Designing a minibinder for a DUF7674 domain protein

The target is the DUF7674 domain-containing protein from Chitinophaga arvensicola.

Target sequence: MPFHKRDIEAPDFSVHEMMGLLLDAVVKAHQQTDHARLTQYYAFAAWCLRQRDKKLWNAAGVSFYEHLGNYEETRSALHLWVDKDVYLQISSLLERMMEPSAFKILDNTFLAKT

Starting binder: MRRLSPEDERLKERLRSIVRRYAETGDAEEAAERLREAFREYGRRGLRVLRDLLRELKEIMDEEIVVDFFLLAYLVLSEA

Predicted structure:
Amino acid sequence: MPFHKRDIEAPDFSVHEMMGLLLDAVVKAHQQTDHARLTQYYAFAAWCLRQRDKKLWNAAGVSFYEHLGNYEETRSALHLWVDKDVYLQISSLLERMMEPSAFKILDNTFLAKT
Amino acid sequence: MRRLSPEDERLKERLRSIVRRYAETGDAEEAAERLREAFREYGRRGLRVLRDLLRELKEIMDEEIVVDFFLLAYLVLSEA
């Protein structure tokens, strides 16, 4: 998927804002161990990624998934909450944001999944 | 700031009422049903009105409520 960076003046900016709010809510839900909200939030992000509407799948990629490596709570739990098929679609976004050795450990965890 | 049509303003007021009740009760099933009713009546205009409401709600409501509400609204629109 040819993801592109957010542009504040782009017509899809409000979708990017929503994804940023979702990211903040996911981080908070991890801190609170709120698995019901985590299930709902990660399912929504995956649904956006599957849509034909580029505005949705691009915003889910660059404004939500790309940043999941930036927080200890999400980084350490990614393999539990993000399905392997989703990970394979967005792994290059994580690689760009993460320290190389940390990304390698994450990638190995996902490659070991069945 | 762009102006909404009178129909869009009525939808926005209806959506605001739905989110306020959701914030008070936590009843996601009721909120989803009221959203289905509103969007059935107004059709595809719902996405424009939702985006306008997002800018307002993020200034006055808890982040979790805003996210939960927009998740419900997007899911309802995807059903249509």
């Amino acid at each position: 998927m040819p993801f592109h960076k957010r542009d504040i003046e782009a017509p899809d900016f409000s979708v990017h804002e929503m994804m940023g709010l979702l990211l903040d809510a996911v981080v908070k839900a991890h801190q609170q161990t709120d698995h019901a909200r985590l299930t709902q939030y990660y399912a929504f992000a995956a649904w956006c990624l599957r849509q034909r509407d580029k505005k949705l799948w691009n915003a889910a990629g660059v404004s939500f998934y790309e940043h999941l490596g930036n927080y200890e709570e999400t980084r350490s739990a990614l393999h539990l909450w993000v399905d392997k098929d989703v990970y394979l679609q967005i792994s290059s976004l994580l690689e760009r944001m993460m320290e190389p050795s940390a990304f390698k450990i994450l990638d190995n965890t996902f490659l070991a999944k069945t | 700031m762009r102006r909404l049509s009178p129909e869009d303003e009525r939808l926005k007021e209806r959506l605001r009422s739905i989110v306020r009740r959701y914030a008070e009760t936590g009843d996601a099933e009721e909120a989803a049903e009221r959203l289905r009713e509103a969007f059935r009546e107004y059709g595809r205009r719902g996405l424009r009105v939702l985006r306008d409401l997002l800018r307002e709600l993020k200034e006055i409501m808890d982040e979790e409520i805003v996210v939960d509400f927009f998740l419900l609204a997007y899911l309802v629109l995807s059903e249509a």

All structures and binding outcomes here are computed, and none has been checked by experiment.

1. Problem: What does E64->K do in the binder's fourth helix? Solution: It is predicted to weaken binding. The model cannot place either the starting binder or this mutant reliably on the target, so no contacts explain the effect of reversing the charge. The starting design remains the incumbent, the best so far.

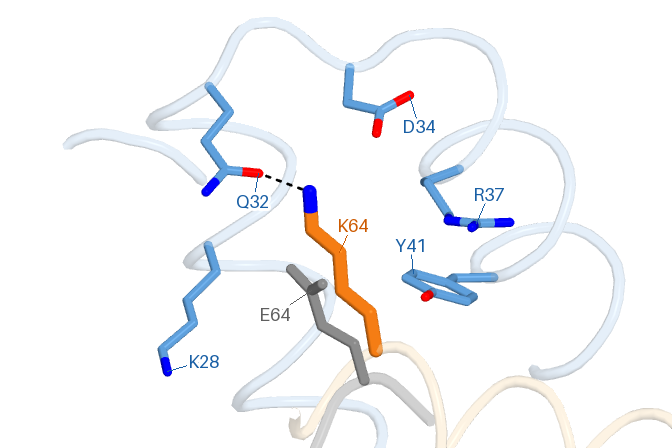
The E64->K edit near target K28, R37 and Y41, with the old side chain in gray, the new one in orange and target residues in blue. In every panel, a dashed line is a polar contact in that particular model; the text follows the consensus of the predictions, so the two can differ.

2. Problem: How does the binder respond to R51->A in its third helix? Solution: The predicted effect is negative. A long, positive side chain shrinks to a methyl group, but with both designs' placement uncertain, the cause is unclear. The incumbent keeps R51.

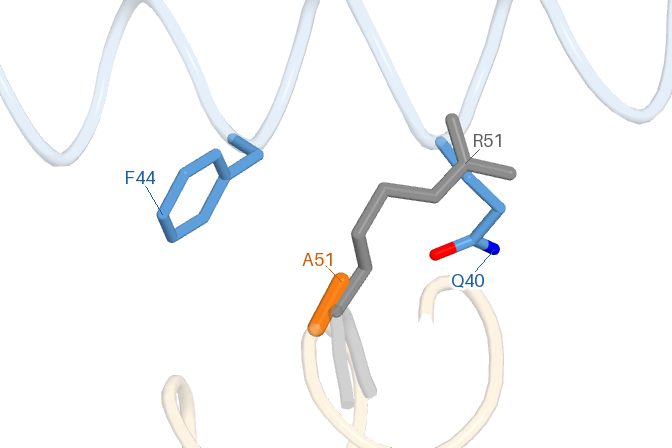
The R51->A edit in overlaid designs, with target Q40 and F44.

3. Problem: What about L47->E, also in the third helix? Solution: This mutant is more likely to bind, by the model, and becomes the incumbent. The binder now has a well-defined position on the target. Yet E47 merely sits near target D53, another negative charge, so its contacts do not account for the gain.

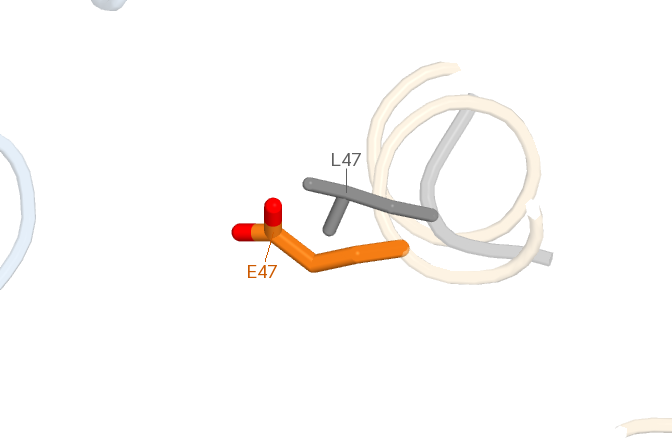
The L47->E edit, with no target residue close enough to draw.

4. Problem: What happens with E64->L? Solution: The edit is predicted to destabilize the complex and is dropped. In the incumbent, E64 lies against target K28 and R37 and forms salt bridges with both. Leucine cannot pair with those positive charges, which probably explains why the mutant has no reliable placement.

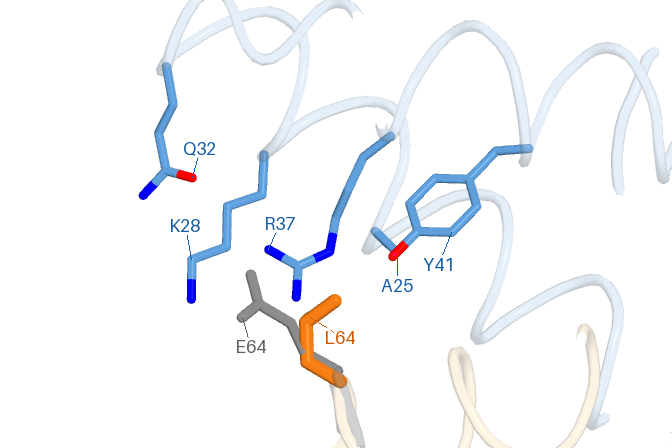
The E64->L edit in overlaid designs, with target A25, K28 and R37.

5. Problem: How does V67->H in the fourth helix fare? Solution: It is predicted to weaken binding sharply. V67 nestles among target L21, L22, A25 and Y41, a largely nonpolar patch. Histidine is probably too bulky and polar for that space, and the model no longer settles on a binding position. V67 stays.

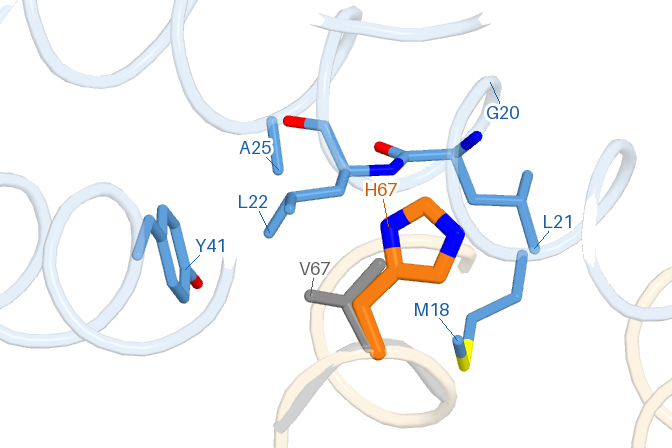
The V67->H edit in overlaid designs, with target L21, L22, A25 and Y41.

6. Problem: What follows from D68->L, one position along? Solution: The mutant is less likely to bind, by the model. D68 makes a salt bridge with target R37 and a hydrogen bond to target Y41. A leucine side chain can make neither, a plausible reason the binder's placement becomes uncertain. The incumbent is unchanged.

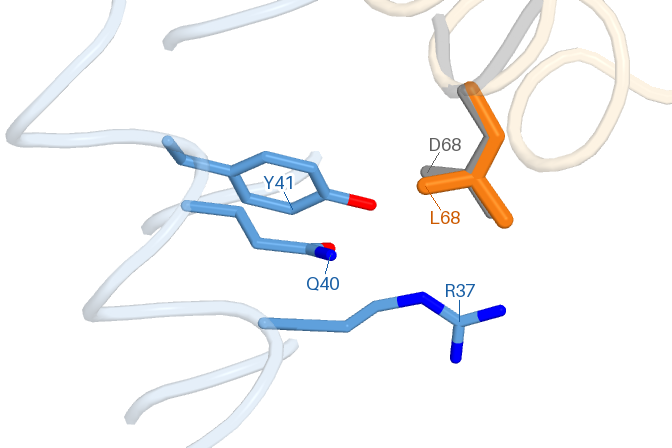
The D68->L edit in overlaid designs, with target R37, Q40 and Y41.

7. Problem: And D68->E at the same position? Solution: This edit is predicted to strengthen binding and is carried forward. Glutamate preserves the salt bridge with target R37 and the hydrogen bond to target Y41, and it also rests against that tyrosine. Binder E64 loses its own bridge to R37, but the better fit of the longer acid seems to outweigh that.

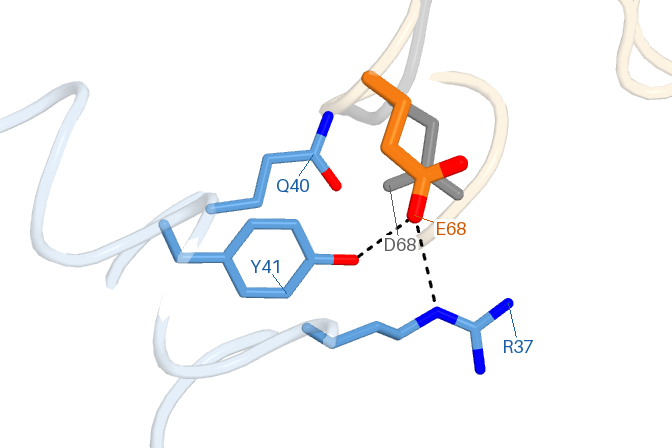
The D68->E edit with target R37, Q40 and Y41.

8. Problem: What is the effect of L71->T, a turn further along the fourth helix? Solution: The predicted effect is strongly negative. L71 leans on target F44, while the threonine mutant has no dependable position on the target. A smaller side chain with a hydroxyl probably covers this aromatic surface poorly. The edit is discarded.

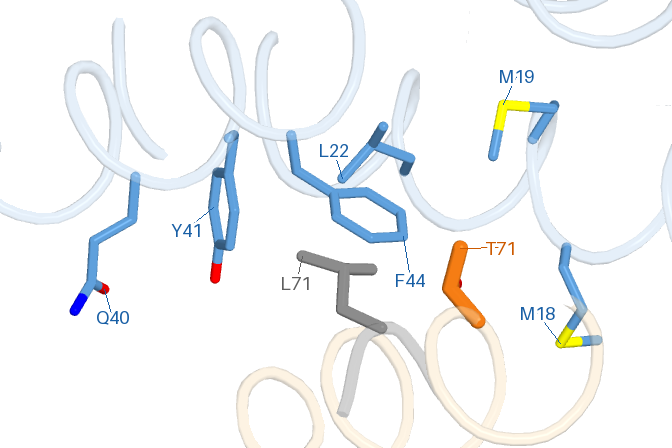
The L71->T edit with target L22, Y41 and F44.

9. Problem: What does Y74->F change in the fourth helix? Solution: By the model, it makes the binder much less likely to bind, so Y74 stays. Tyrosine touches target M18, and phenylalanine keeps that contact while adding target F44. The contacts therefore do not explain the drop. The missing hydroxyl may matter, although it shows no hydrogen bond to the target.

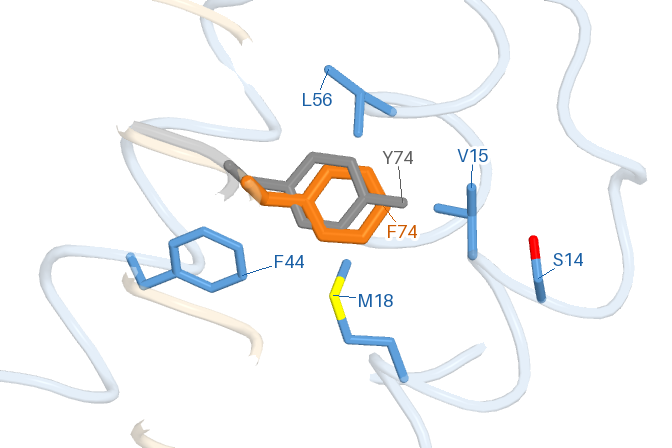
The Y74->F edit with target M18, F44 and L56.

10. Problem: How does F70->M in the same helix compare? Solution: Predicted binding is essentially unchanged. Both side chains lie against target M18, suggesting that either a ring or a flexible nonpolar chain can serve. Elsewhere, binder L54 and R55 come to touch target F13, and binder R51 hydrogen-bonds to its backbone. Meanwhile, binder R55 and K58 lose salt bridges with target E17, and binder V67 loses contact with target L22. These changes may cancel, and the incumbent keeps F70.

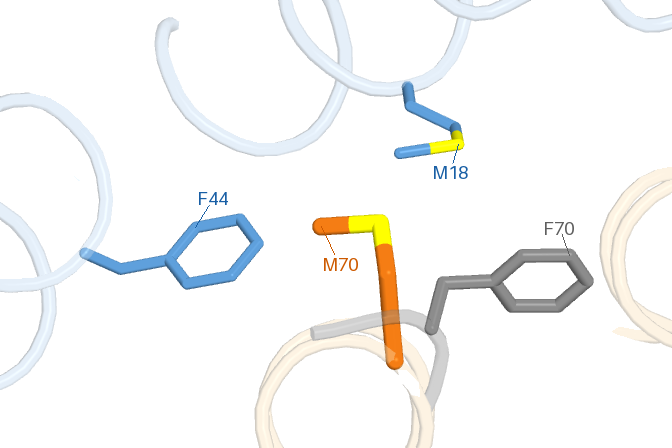
The F70->M edit with target M18 and F44.

11. Problem: What comes of Y74->L? Solution: It is predicted to destabilize the complex severely and is set aside. Where tyrosine meets target M18, leucine leaves the model unsure how the binder sits. Since phenylalanine also fares badly, nonpolar character alone appears insufficient here.

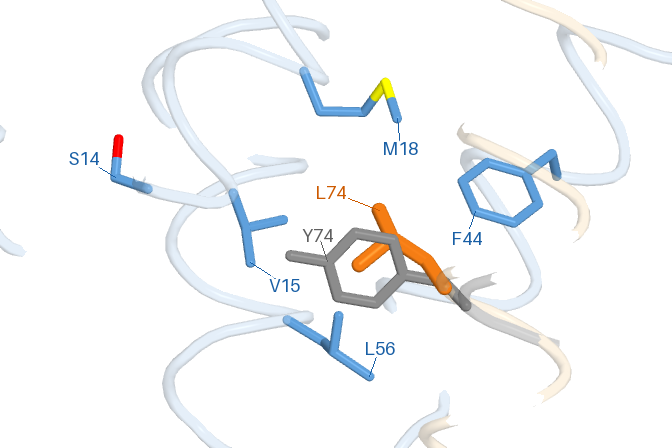
The Y74->L edit with target M18, F44 and L56.

12. Problem: How does L71->I play out? Solution: It is predicted to strengthen binding greatly, giving a new incumbent. Leucine touches only target F44, whereas isoleucine also reaches target Q40 and Y41. The two are the same size, so shape is the likely cause. Threonine also branches close to the backbone, which suggests that the branching helps only with enough nonpolar bulk.

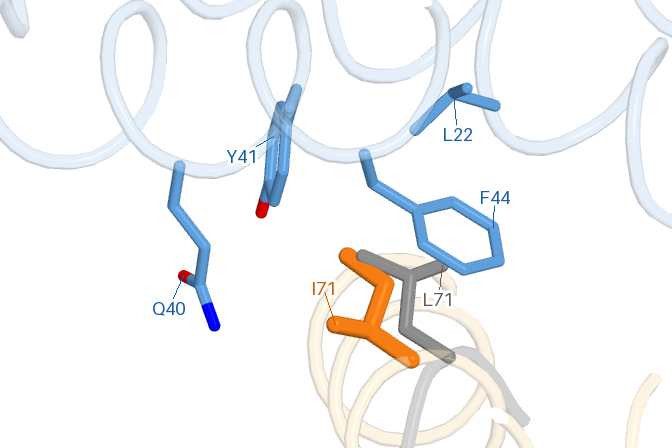
The L71->I edit with target Q40, Y41 and F44.

13. Problem: What does L54->R do in the third helix? Solution: The model makes this mutant far less likely to bind. L54 sits against target S14, E17 and M18, but arginine only grazes M18, and the binder docks differently. Despite the nearby acid, this spot seems to suit a compact nonpolar side chain better than a long, charged one. L54 is retained.

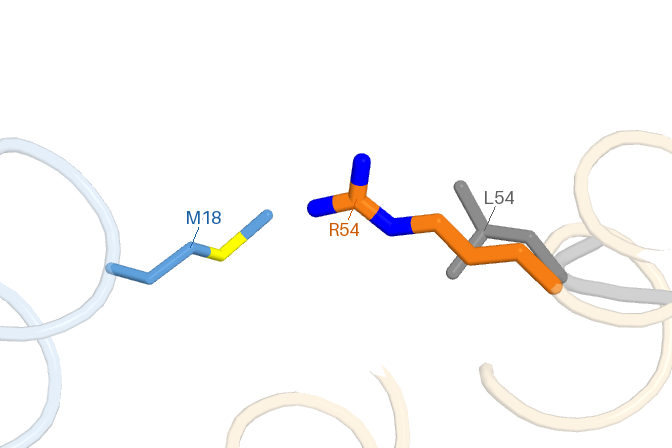
The L54->R edit in overlaid designs, with target M18.

14. Problem: What happens with E68->V? Solution: The predicted effect is large and negative, and the edit is dropped. Valine touches target Y41 and F44 but gives up the salt bridge to target R37 and the hydrogen bond to Y41. The binder shifts, bringing its A28 against target F44 and W47 and letting its E29 hydrogen-bond to W47. It also loses the bridge from its R55 to target E17 and the contact from its E64 to target K28. The new contacts apparently cannot replace the polar anchor.

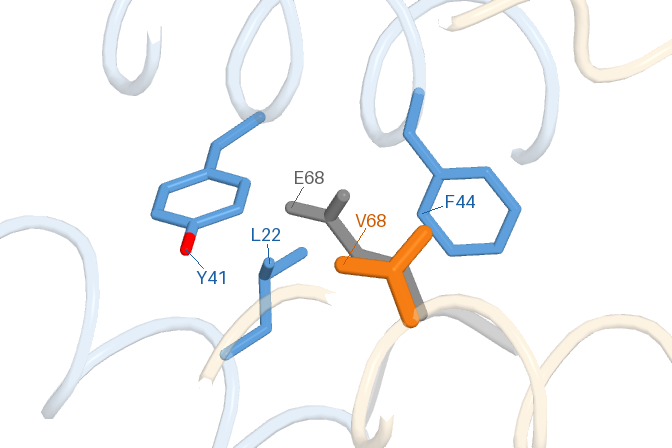
The E68->V edit in overlaid designs, with target L22, Y41 and F44.

15. Problem: And E68->I? Solution: Predicted binding is much weaker, so E68 stays. Isoleucine meets target L22, Y41 and F44 in a different docking arrangement, without glutamate's salt bridge or hydrogen bond. Leucine, valine and isoleucine all fall short here, which points to a need for an acid facing target R37 and Y41.

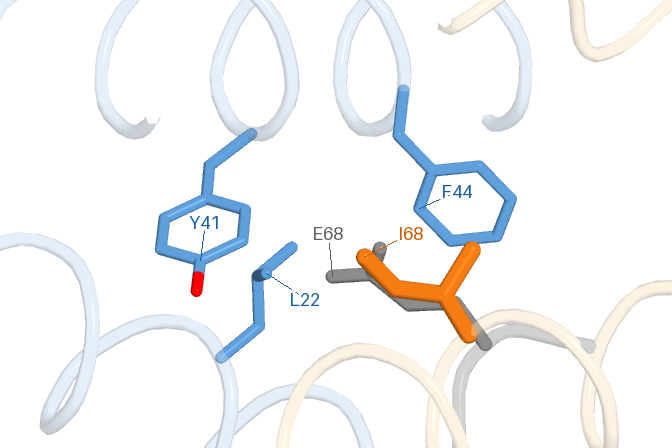
The E68->I edit in overlaid designs, with target L22, Y41 and F44.

16. Problem: How does the binder take E64->R? Solution: The edit is predicted to destabilize the complex considerably. E64 contacts target K28 and R37 and retains its salt bridge with K28. Arginine would put a positive charge beside both, and repulsion may be why no reliable placement emerges. With lysine and leucine also disfavored, the incumbent keeps its glutamate.

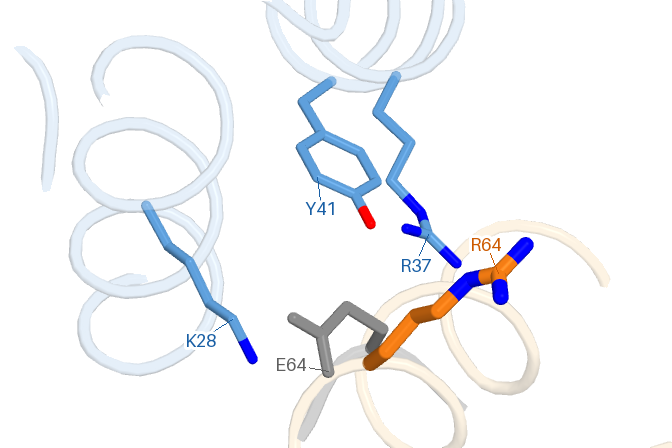
The E64->R edit in overlaid designs, with target K28, R37 and Y41.

17. Problem: What is the result of Y74->K? Solution: The mutant is far less likely to bind, according to the model, and is not kept. In the incumbent, Y74 now lies among target M18, F44, W47 and L56. Lysine makes no consistent contact, and the binder adopts another orientation. Its charge probably suits this nonpolar site poorly, though the phenylalanine and leucine results suggest a more specific preference for tyrosine.

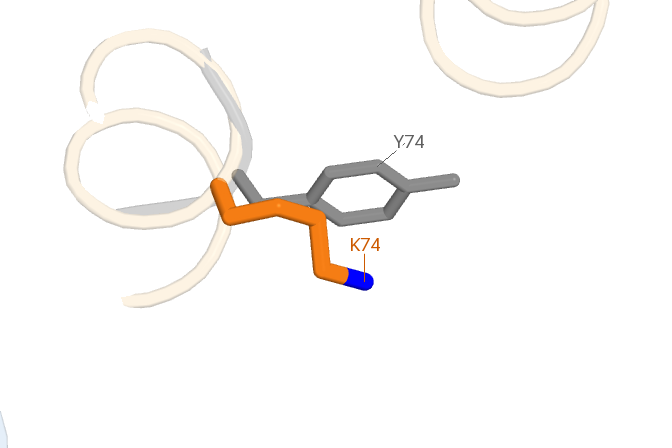
The Y74->K edit in overlaid designs, with no target residue close enough to draw.

18. Problem: What does E63->I do in the fourth helix? Solution: It is predicted to stabilize the complex and joins the incumbent. E63 presses against target D24, placing like charges together. Isoleucine removes that pairing and touches target L21, D24 and A25, so less repulsion and better nonpolar contact probably both help. Binder K58, V67 and F70 also gain contacts with target F13, A25 and L21, respectively, while binder R55 loses its salt bridge with target E17.

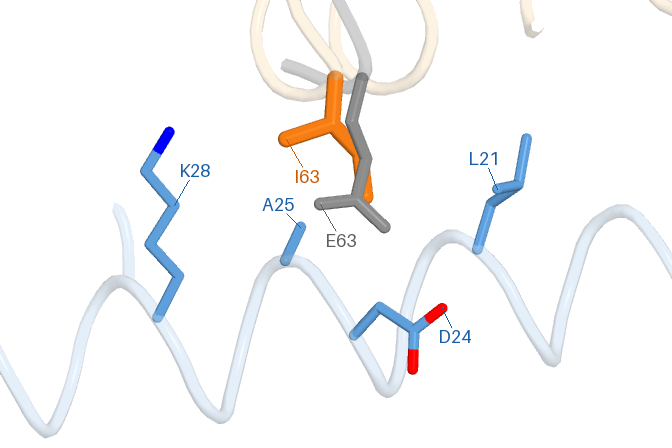
The E63->I edit with target L21, D24, A25 and K28.

The best design overall carries L47->E, E63->I, D68->E and L71->I. It is predicted to bind far better than the starting design, and the model is confident in its interface.

Final binder: MRRLSPEDERLKERLRSIVRRYAETGDAEEAAERLREAFREYGRRGERVLRDLLRELKEIMDIEIVVEFFILAYLVLSEA

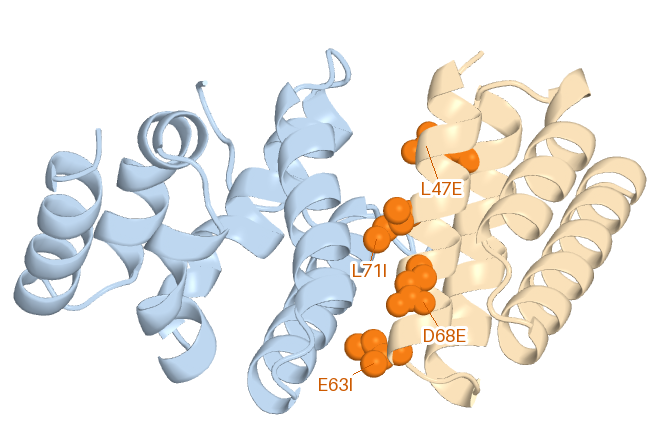
The final complex, with the target in pale blue, the binder in pale orange and side chains that differ from the start as orange spheres.

The predictions favor a binder whose fourth helix lays a nonpolar stripe along the target. Binder I63 and V67 cover the patch around target L21 and A25, and I71 fits against target Q40, Y41 and F44, where isoleucine outperforms leucine. Position 70, against target M18, appears to accept phenylalanine or methionine. Position 74 favors tyrosine over every replacement tried and sits among target M18, F44, W47 and L56. Binder L75 and S78 also touch W47, though their roles are untested.

Beside that stripe, the model prefers glutamates: binder E64 pairs with target K28, and binder E68 with target R37 and Y41. In the third helix, binder R51 hydrogen-bonds to the backbone of target F13, while binder L54, R55 and K58 rest against that residue. Binder E47 is also favored, for reasons its contacts do not reveal.

The predictions argue against an acid at binder position 63 next to target D24, a positive or nonpolar side chain at 64, and a nonpolar one at 68. They also disfavor trimming binder R51 to alanine, or putting polar or charged replacements at the snug positions 54, 67 and 71.